The site on the acyl-coenzyme A thioesterase THEM4 poses a problem of mixed chemistry. A helix presents small, greasy alanines and valines right beside charged side chains, with flexible-looking loops and a second helix nearby. How should the four strands of an 86-residue minibinder cover the nonpolar surface while accommodating the polar groups around it? All structures and binding effects here are computed, not measured.

Target sequence: MESDEHRSRIESEAPQPRAVPASSVEPVPSQTVLEAVRAVEHPRCFVCNPENPDGLKLRFRVQADGSVVAFFPCRSVYQSYPATLHGGITSALLDAAMTNALFSIGIVAVTAELSVRFVAPVSLDRGAVVVGTIEKTSSHPLYYVRAELQQDRKTLARASAKFLVRDAV

Starting binder: NIPPEVQEVIDDEVKKLIKKFKLKNVKRRPAAYRFQNKDGKSYTLVSIILNAKDKGSGDRVRVVSVLLLDADNKIIRSREHISRLQ

Modelled complex:
Amino acid sequence: MESDEHRSRIESEAPQPRAVPASSVEPVPSQTVLEAVRAVEHPRCFVCNPENPDGLKLRFRVQADGSVVAFFPCRSVYQSYPATLHGGITSALLDAAMTNALFSIGIVAVTAELSVRFVAPVSLDRGAVVVGTIEKTSSHPLYYVRAELQQDRKTLARASAKFLVRDAV
Amino acid sequence: NIPPEVQEVIDDEVKKLIKKFKLKNVKRRPAAYRFQNKDGKSYTLVSIILNAKDKGSGDRVRVVSVLLLDADNKIIRSREHISRLQ
Repeated sequence: MESDEHRSRIESEAPQPRAVPASSVEPVPSQTVLEAVRAVEHPRCFVCNPENPDGLKLRFRVQADGSVVAFFPCRSVYQSYPATLHGGITSALLDAAMTNALFSIGIVAVTAELSVRFVAPVSLDRGAVVVGTIEKTSSHPLYYVRAELQQDRKTLARASAKFLVRDAV
Repeated sequence: NIPPEVQEVIDDEVKKLIKKFKLKNVKRRPAAYRFQNKDGKSYTLVSIILNAKDKGSGDRVRVVSVLLLDADNKIIRSREHISRLQ
């Protein structure tokens, strides 16, 4: 099935084209929806809510292609081996990207399975970009989601997961 | 574009939140979208973010409300959250 800041600007979606008579409605990823659902469902989330003073404070932004993206500064407090980001932190970032991709279309779900592939060590000497993408939106109540962690445009870790909708109507 | 019937629900919710949390200088960011469940029943998810100030302290606050509406635009689930901005 099929309905779309940054520190400064997310606003209501641009007006949609002339409506087609509805036989189905696709969700459009929305920054407002993402922020609202995150706030009510993850009010103290360790990864994605800046209100957790001990958290990672990752902020996801909806992109034009429907993915969600966040920047993670890779500070030395998060190391495992010297100069290397802890794999557990990498996994948490990837899970949050997938969860926030679902938030952007108003879906609250729990992780049923999470698979992480660590392709190469993540350096602490520069930030990382974390990307979440919904693979399949028509498999209600299951959603298939992917995430990647990148540095210098190279994928250093990737994840896939199945999410089961919580409190489905 | 938010349908007028849903806009009315949004307006009523905003008034309720302003009174409940004693808000002033309110700027709203609403969103709504309609979807169907697996049985073909229609629902509307309404998301409202209010950036405002607390009337008493003057602190900047953010109030969030997420509503689930049935096909008759009646609220069947509601969650809210308030936070102070740093």

Substitutions are always in the binder, and the starting design is the first running best.

## Trial 1

What happens with Tyr33 to Phe, Tyr43 to Glu and Val64 to Tyr, on strands 1, 2 and 3?

Result: Predicted binding is improved, and all three substitutions carry forward. Phe33 gives up hydrogen bonds to the backbone of target Ile105 and Gly106, but keeps touching target Pro27 and Ile105 and adds Val33. Glu43 lets go of target Val169. Tyr64 trades target Val40 for Glu35 while still covering Ala36 and Ala39. The binder shifts, and better nonpolar packing may explain the gain, though no substitution is isolated.

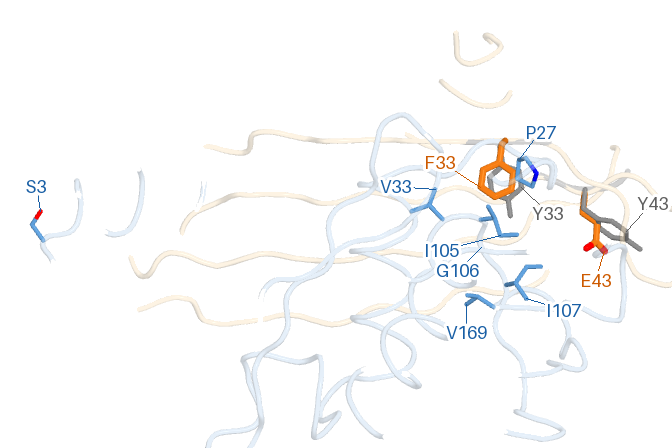
Tyr33 to Phe and Tyr43 to Glu near target Pro27, Val33, Ile105 and Val169, with old side chains gray, new ones orange and target residues blue. In every panel, a dashed line is a polar contact in that particular model; the description keeps to bonds found in a majority of the models.

## Trial 2

How does the binder fare with Phe33 to Tyr and, on strand 4, Arg77 to Trp?

Result: It is a poorer predicted binder. It docks differently, with Tyr33 against target Gln63, Val69 and Val129. Trp77 meets target Arg59, whereas Arg77 hydrogen-bonds to the backbone of target Ala168 and Val169. Since Tyr33 fits the original site in the starting design, its hydroxyl alone is an unlikely explanation.

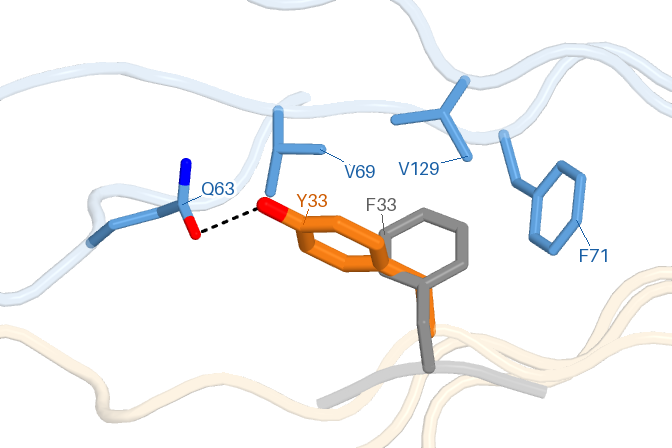
Phe33 to Tyr near target Gln63, Val69 and Val129, with the old binder laid onto the new pose.

## Trial 3

What follows from Gln36 to Arg on strand 1 and Ser47 to Gly on strand 2?

Result: The variant comes out ahead in the prediction and becomes the running best. Arg36 reaches target Ala22, where Gln36 has no lasting partner. Ser47 rests on target Val33; Gly47 only grazes the helix, and binder Leu45 now takes up Val33. Removing a small polar side chain may let the nonpolar surfaces fit better.

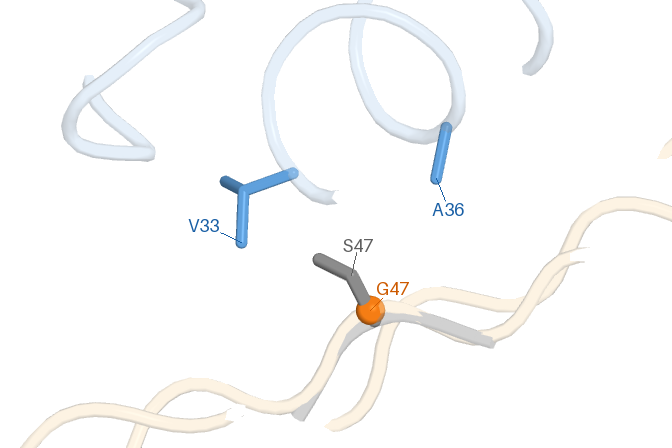
Ser47 to Gly near target Val33 and Ala36, with the old binder laid onto the new pose.

## Trial 4

What is the effect of Pro3 to Val in a loop, Asn37 to Gln on strand 1 and Arg79 to Lys on strand 4?

Result: The predicted effect is negative. Positions 3 and 37 make no consistent target contact before or after. Lys79 keeps the salt bridge to target Glu41 but loses arginine's hydrogen bond to the Val40 backbone. Arginine's broader guanidinium group may be better at serving both partners.

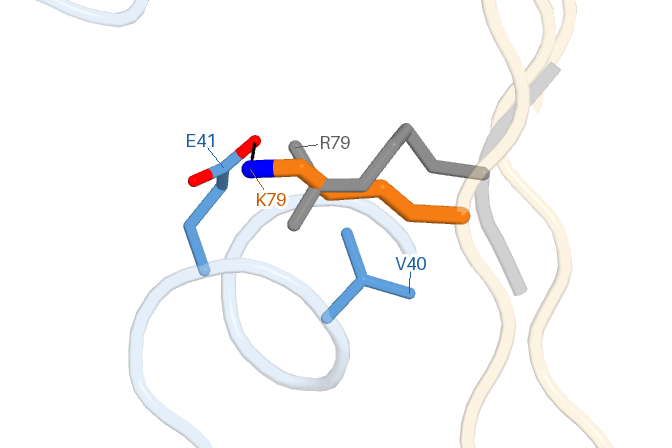
Arg79 to Lys beside target Val40 and Glu41.

## Trial 5

What if Arg79 to Lys comes with Val66 to Thr on strand 3?

Result: Predicted binding is reduced. In a shifted pose, Lys79 again lacks the backbone bond and now lies near the like charge of target Arg166. Thr66 retains target Ala36, Val37 and Val40 and adds Val169, but its hydroxyl probably suits this greasy patch less than a methyl group.

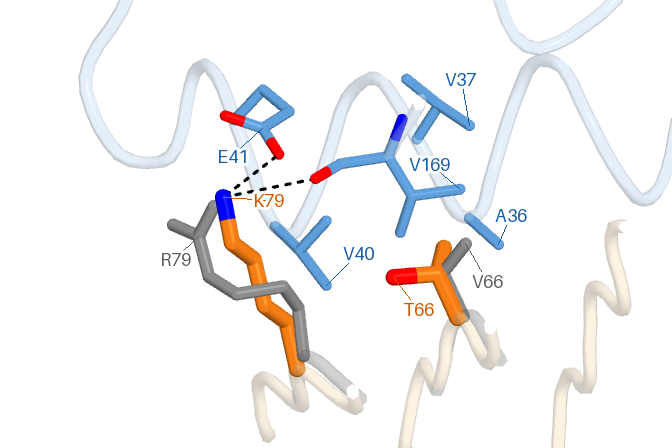
Val66 to Thr and Arg79 to Lys near target Ala36, Val37, Val40 and Glu41.

## Trial 6

How do Gly47 to Pro, Tyr64 to Thr and Arg79 to Ala perform together?

Result: The variant falls far behind in the prediction, with no reliable placement on the target. Threonine offers less cover for the helix than Tyr64, alanine cannot pair with target Glu41, and proline can disrupt a strand. Any of these could contribute.

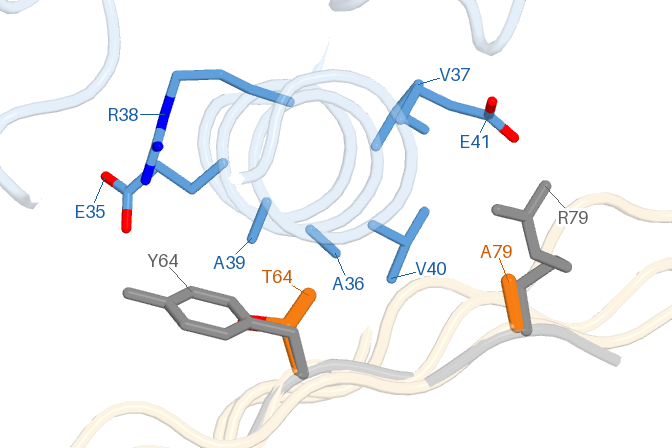
Tyr64 to Thr and Arg79 to Ala near target Glu35, Ala36, Val40 and Glu41, with the variant laid onto the earlier pose.

## Trial 7

What comes of Arg29 to Ile on strand 1 and Lys38 to Ile in a loop?

Result: This is a much poorer predicted binder. Arg29 hydrogen-bonds to target Thr32 and forms a salt bridge with Glu35; Ile29 can do neither and merely brushes Thr32. Position 38 gains only a faint contact with target His140. The binder shifts and its Phe33 leaves target Pro27 and Val33, suggesting that Arg29 helps hold the strand in place.

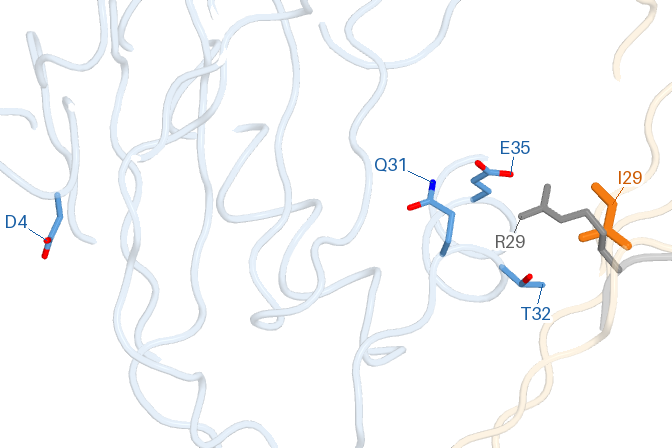
Arg29 to Ile near target Thr32 and Glu35.

## Trial 8

What about Arg29 to His, Leu45 to Pro and Ser65 to Asp, on strands 1, 2 and 3?

Result: Predicted binding is sharply reduced, and no dependable pose emerges. Histidine, shorter and mostly neutral, is probably a weak partner for target Glu35. Proline removes the leucine resting on target Val33 and a strand's backbone NH. Asp65 adds charge where serine only skims target Ala36.

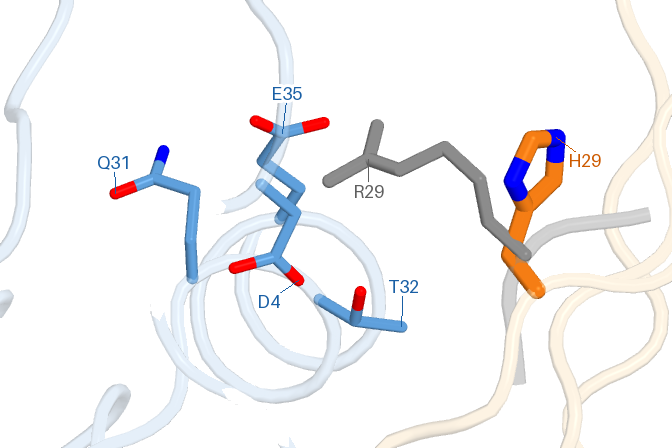
Arg29 to His near target Thr32 and Glu35, with the variant laid onto the earlier pose.

## Trial 9

Where do Leu45 to Val and Tyr64 to Arg leave the design?

Result: It comes out behind in the prediction. With the pose shifted, the shorter Val45 scarcely reaches target Val33. Arg64 keeps target Ala36 and Ala39 and gains a salt bridge to Glu51, but leaves Glu35 and approaches Arg38. Repulsion and looser packing plausibly outweigh the new pairing.

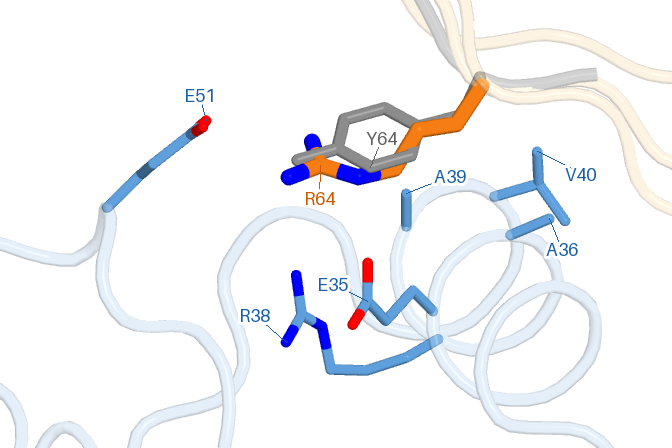
Tyr64 to Arg near target Ala36, Arg38, Ala39 and Glu51.

## Trial 10

What do Tyr64 to Met and Arg79 to His do?

Result: The predicted effect is strongly negative, and the binder's position becomes uncertain. Methionine is nonpolar but lacks the flat ring that covers target Ala36 and Ala39. Histidine probably cannot reproduce arginine's bonds to target Val40 and Glu41. The two losses cannot be separated.

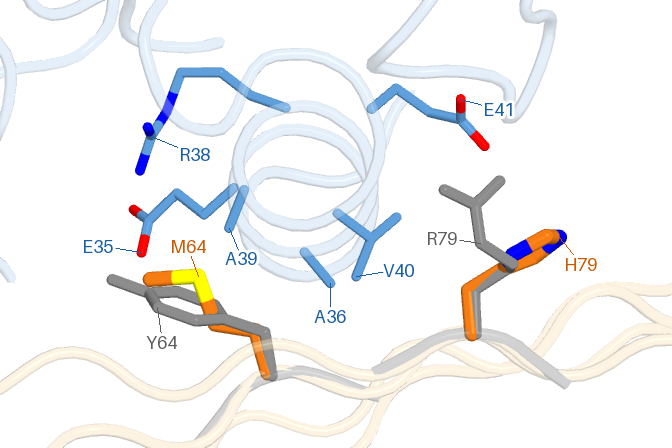
Tyr64 to Met and Arg79 to His near target Ala36, Ala39, Val40 and Glu41, with the variant laid onto the earlier pose.

## Trial 11

How does strand 1 respond to Phe33 to Leu and Arg36 to Ser?

Result: Predicted binding is essentially unchanged, and the running best stays. Leu33 touches the same target residues as phenylalanine, Pro27, Val33 and Ile105, so this patch apparently needs no aromatic ring. Ser36 loses target Ala22, hinting that this contact matters little and that Gly47 contributes more to trial 3.

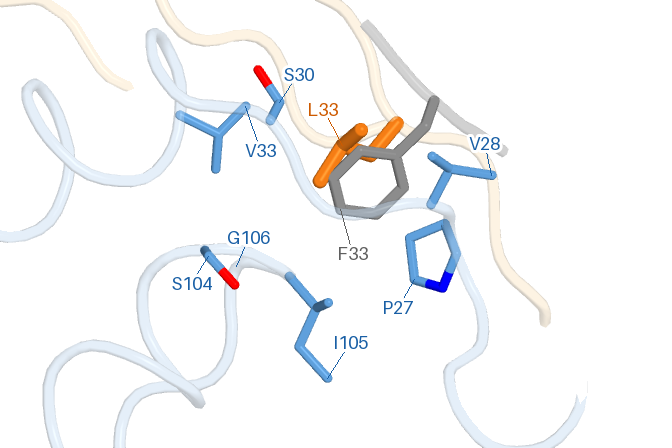
Phe33 to Leu near target Pro27, Val33 and Ile105.

## Trial 12

What happens with Ala31 to Val, Ile49 to Phe and His81 to Leu, on strands 1, 2 and 4?

Result: The variant is a far poorer predicted binder and finds no convincing pose. Ala31 and Ile49 both lie against target Thr32, so enlarging them together may crowd it. Leu81 also replaces a polar ring that sits on target Ala39, Val40 and Pro43.

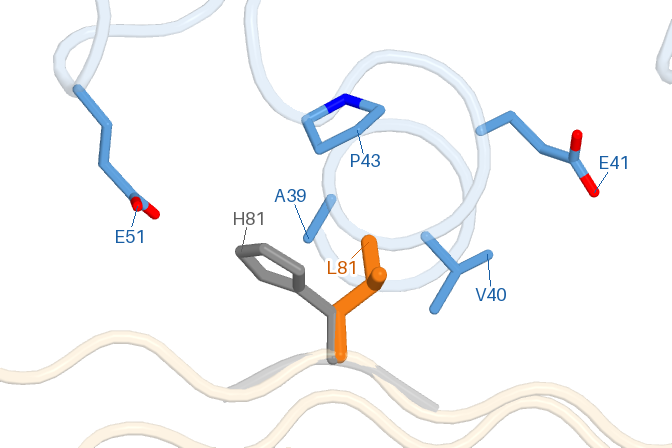
His81 to Leu near target Ala39, Val40 and Pro43, with the variant laid onto the earlier pose.

## Trial 13

What follows from Phe33 to Val and Phe35 to Thr on strand 1, with His81 to Asp?

Result: Predicted binding is greatly reduced, and the binder docks differently. Both phenylalanines normally touch target Pro27; binder Val33 has no stable partner, and Thr35 just grazes target Glu51. Asp81 moves to the helix's other end, hydrogen-bonding to target Ser30. Lost nonpolar bulk and a charge ill-suited to the site near target Val40 may both contribute.

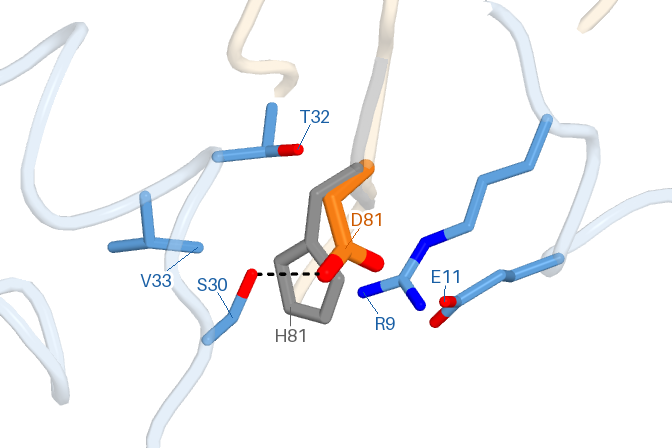
His81 to Asp near target Ser30, Thr32 and Val33, with the old binder laid onto the new pose.

## Trial 14

How do Arg29 to Tyr, Ala31 to His and His81 to Phe fare?

Result: They come out far behind in the prediction, without a trustworthy pose. Tyr29 cannot form the salt bridge with target Glu35, and His31 may be too bulky beside target Thr32. Phe81 keeps a ring but loses histidine's ability to hydrogen-bond.

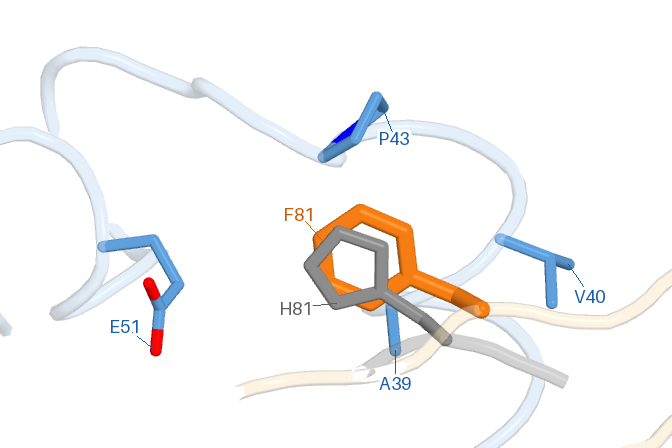
His81 to Phe near target Ala39, Val40, Pro43 and Glu51.

## Trial 15

What is the effect of Arg29 to Pro, Ala31 to Leu and, on strand 2, Ser42 to Glu?

Result: The predicted effect is heavily negative. In a shifted pose, Leu31 still touches target Thr32, and Glu42 reaches target Ala22, where serine has no contact. Pro29 loses both of arginine's polar interactions, a likely cost given the other replacements at this position.

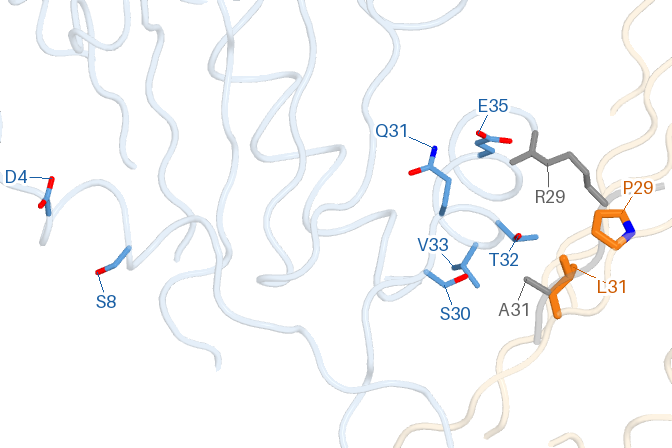
Ala31 to Leu and Arg29 to Pro near target Thr32 and Glu35.

## Trial 16

What comes of Phe35 to Leu and, on strand 4, Glu80 to Met?

Result: The variant is a much poorer predicted binder, in a different pose. Position 35 moves from target Pro27 to Val25. Glu80 only skims target Val40, whereas Met80 lies along target Pro17, Arg18 and Ala19, with backbone hydrogen bonds to Arg18 and Val20. These new contacts alone do not explain the decline.

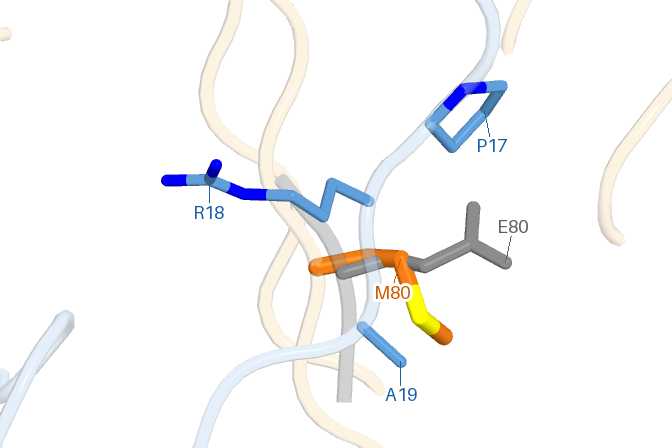
Glu80 to Met near target Pro17, Arg18 and Ala19, with the old binder laid onto the new pose.

## What this target wants

The best design is that of trial 3, carrying Phe33, Arg36, Glu43, Gly47 and Tyr64. It is a far better predicted binder than the start, with a confidently modelled interface.

Final binder: NIPPEVQEVIDDEVKKLIKKFKLKNVKRRPAAFRFRNKDGKSETLVGIILNAKDKGSGDRVRVYSVLLLDADNKIIRSREHISRLQ

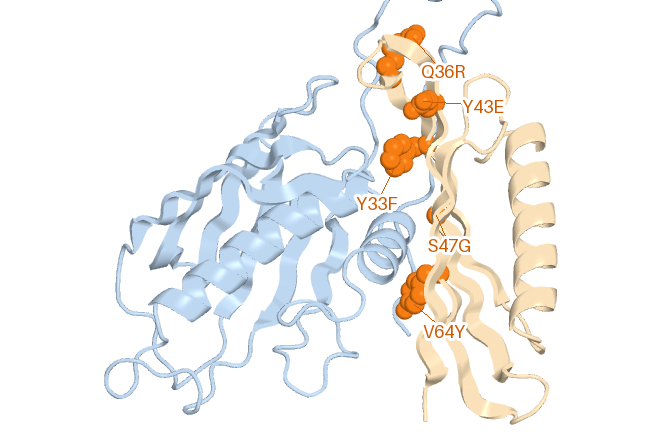
The whole final complex, with the target pale blue, the binder pale orange and side chains that differ from the start as orange spheres.

The predictions favor a nonpolar center flanked by arginines, although substitutions always come in groups, so individual roles are inferred. Binder Arg29 pairs with target Thr32 and Glu35, and binder Arg79 with target Val40 and Glu41. Between them, binder Tyr64 and Val66 cover the helix's alanines and valines, while Leu45 rests on target Val33 beside the tiny binder Gly47.

Binder position 33 suits Phe or Leu against target Pro27, Val33 and Ile105, with binder Phe35 also on Pro27. Binder Ala31 and Ile49 fit around target Thr32, binder His81 covers target Ala39 to Pro43, and binder Ser83 hydrogen-bonds to target Glu51.

The predictions disfavor replacing either flanking arginine, even Arg79 with lysine. They also argue against prolines in the strands, extra bulk around target Thr32, smaller or more polar side chains on the greasy patches, and positive charge near target Arg38.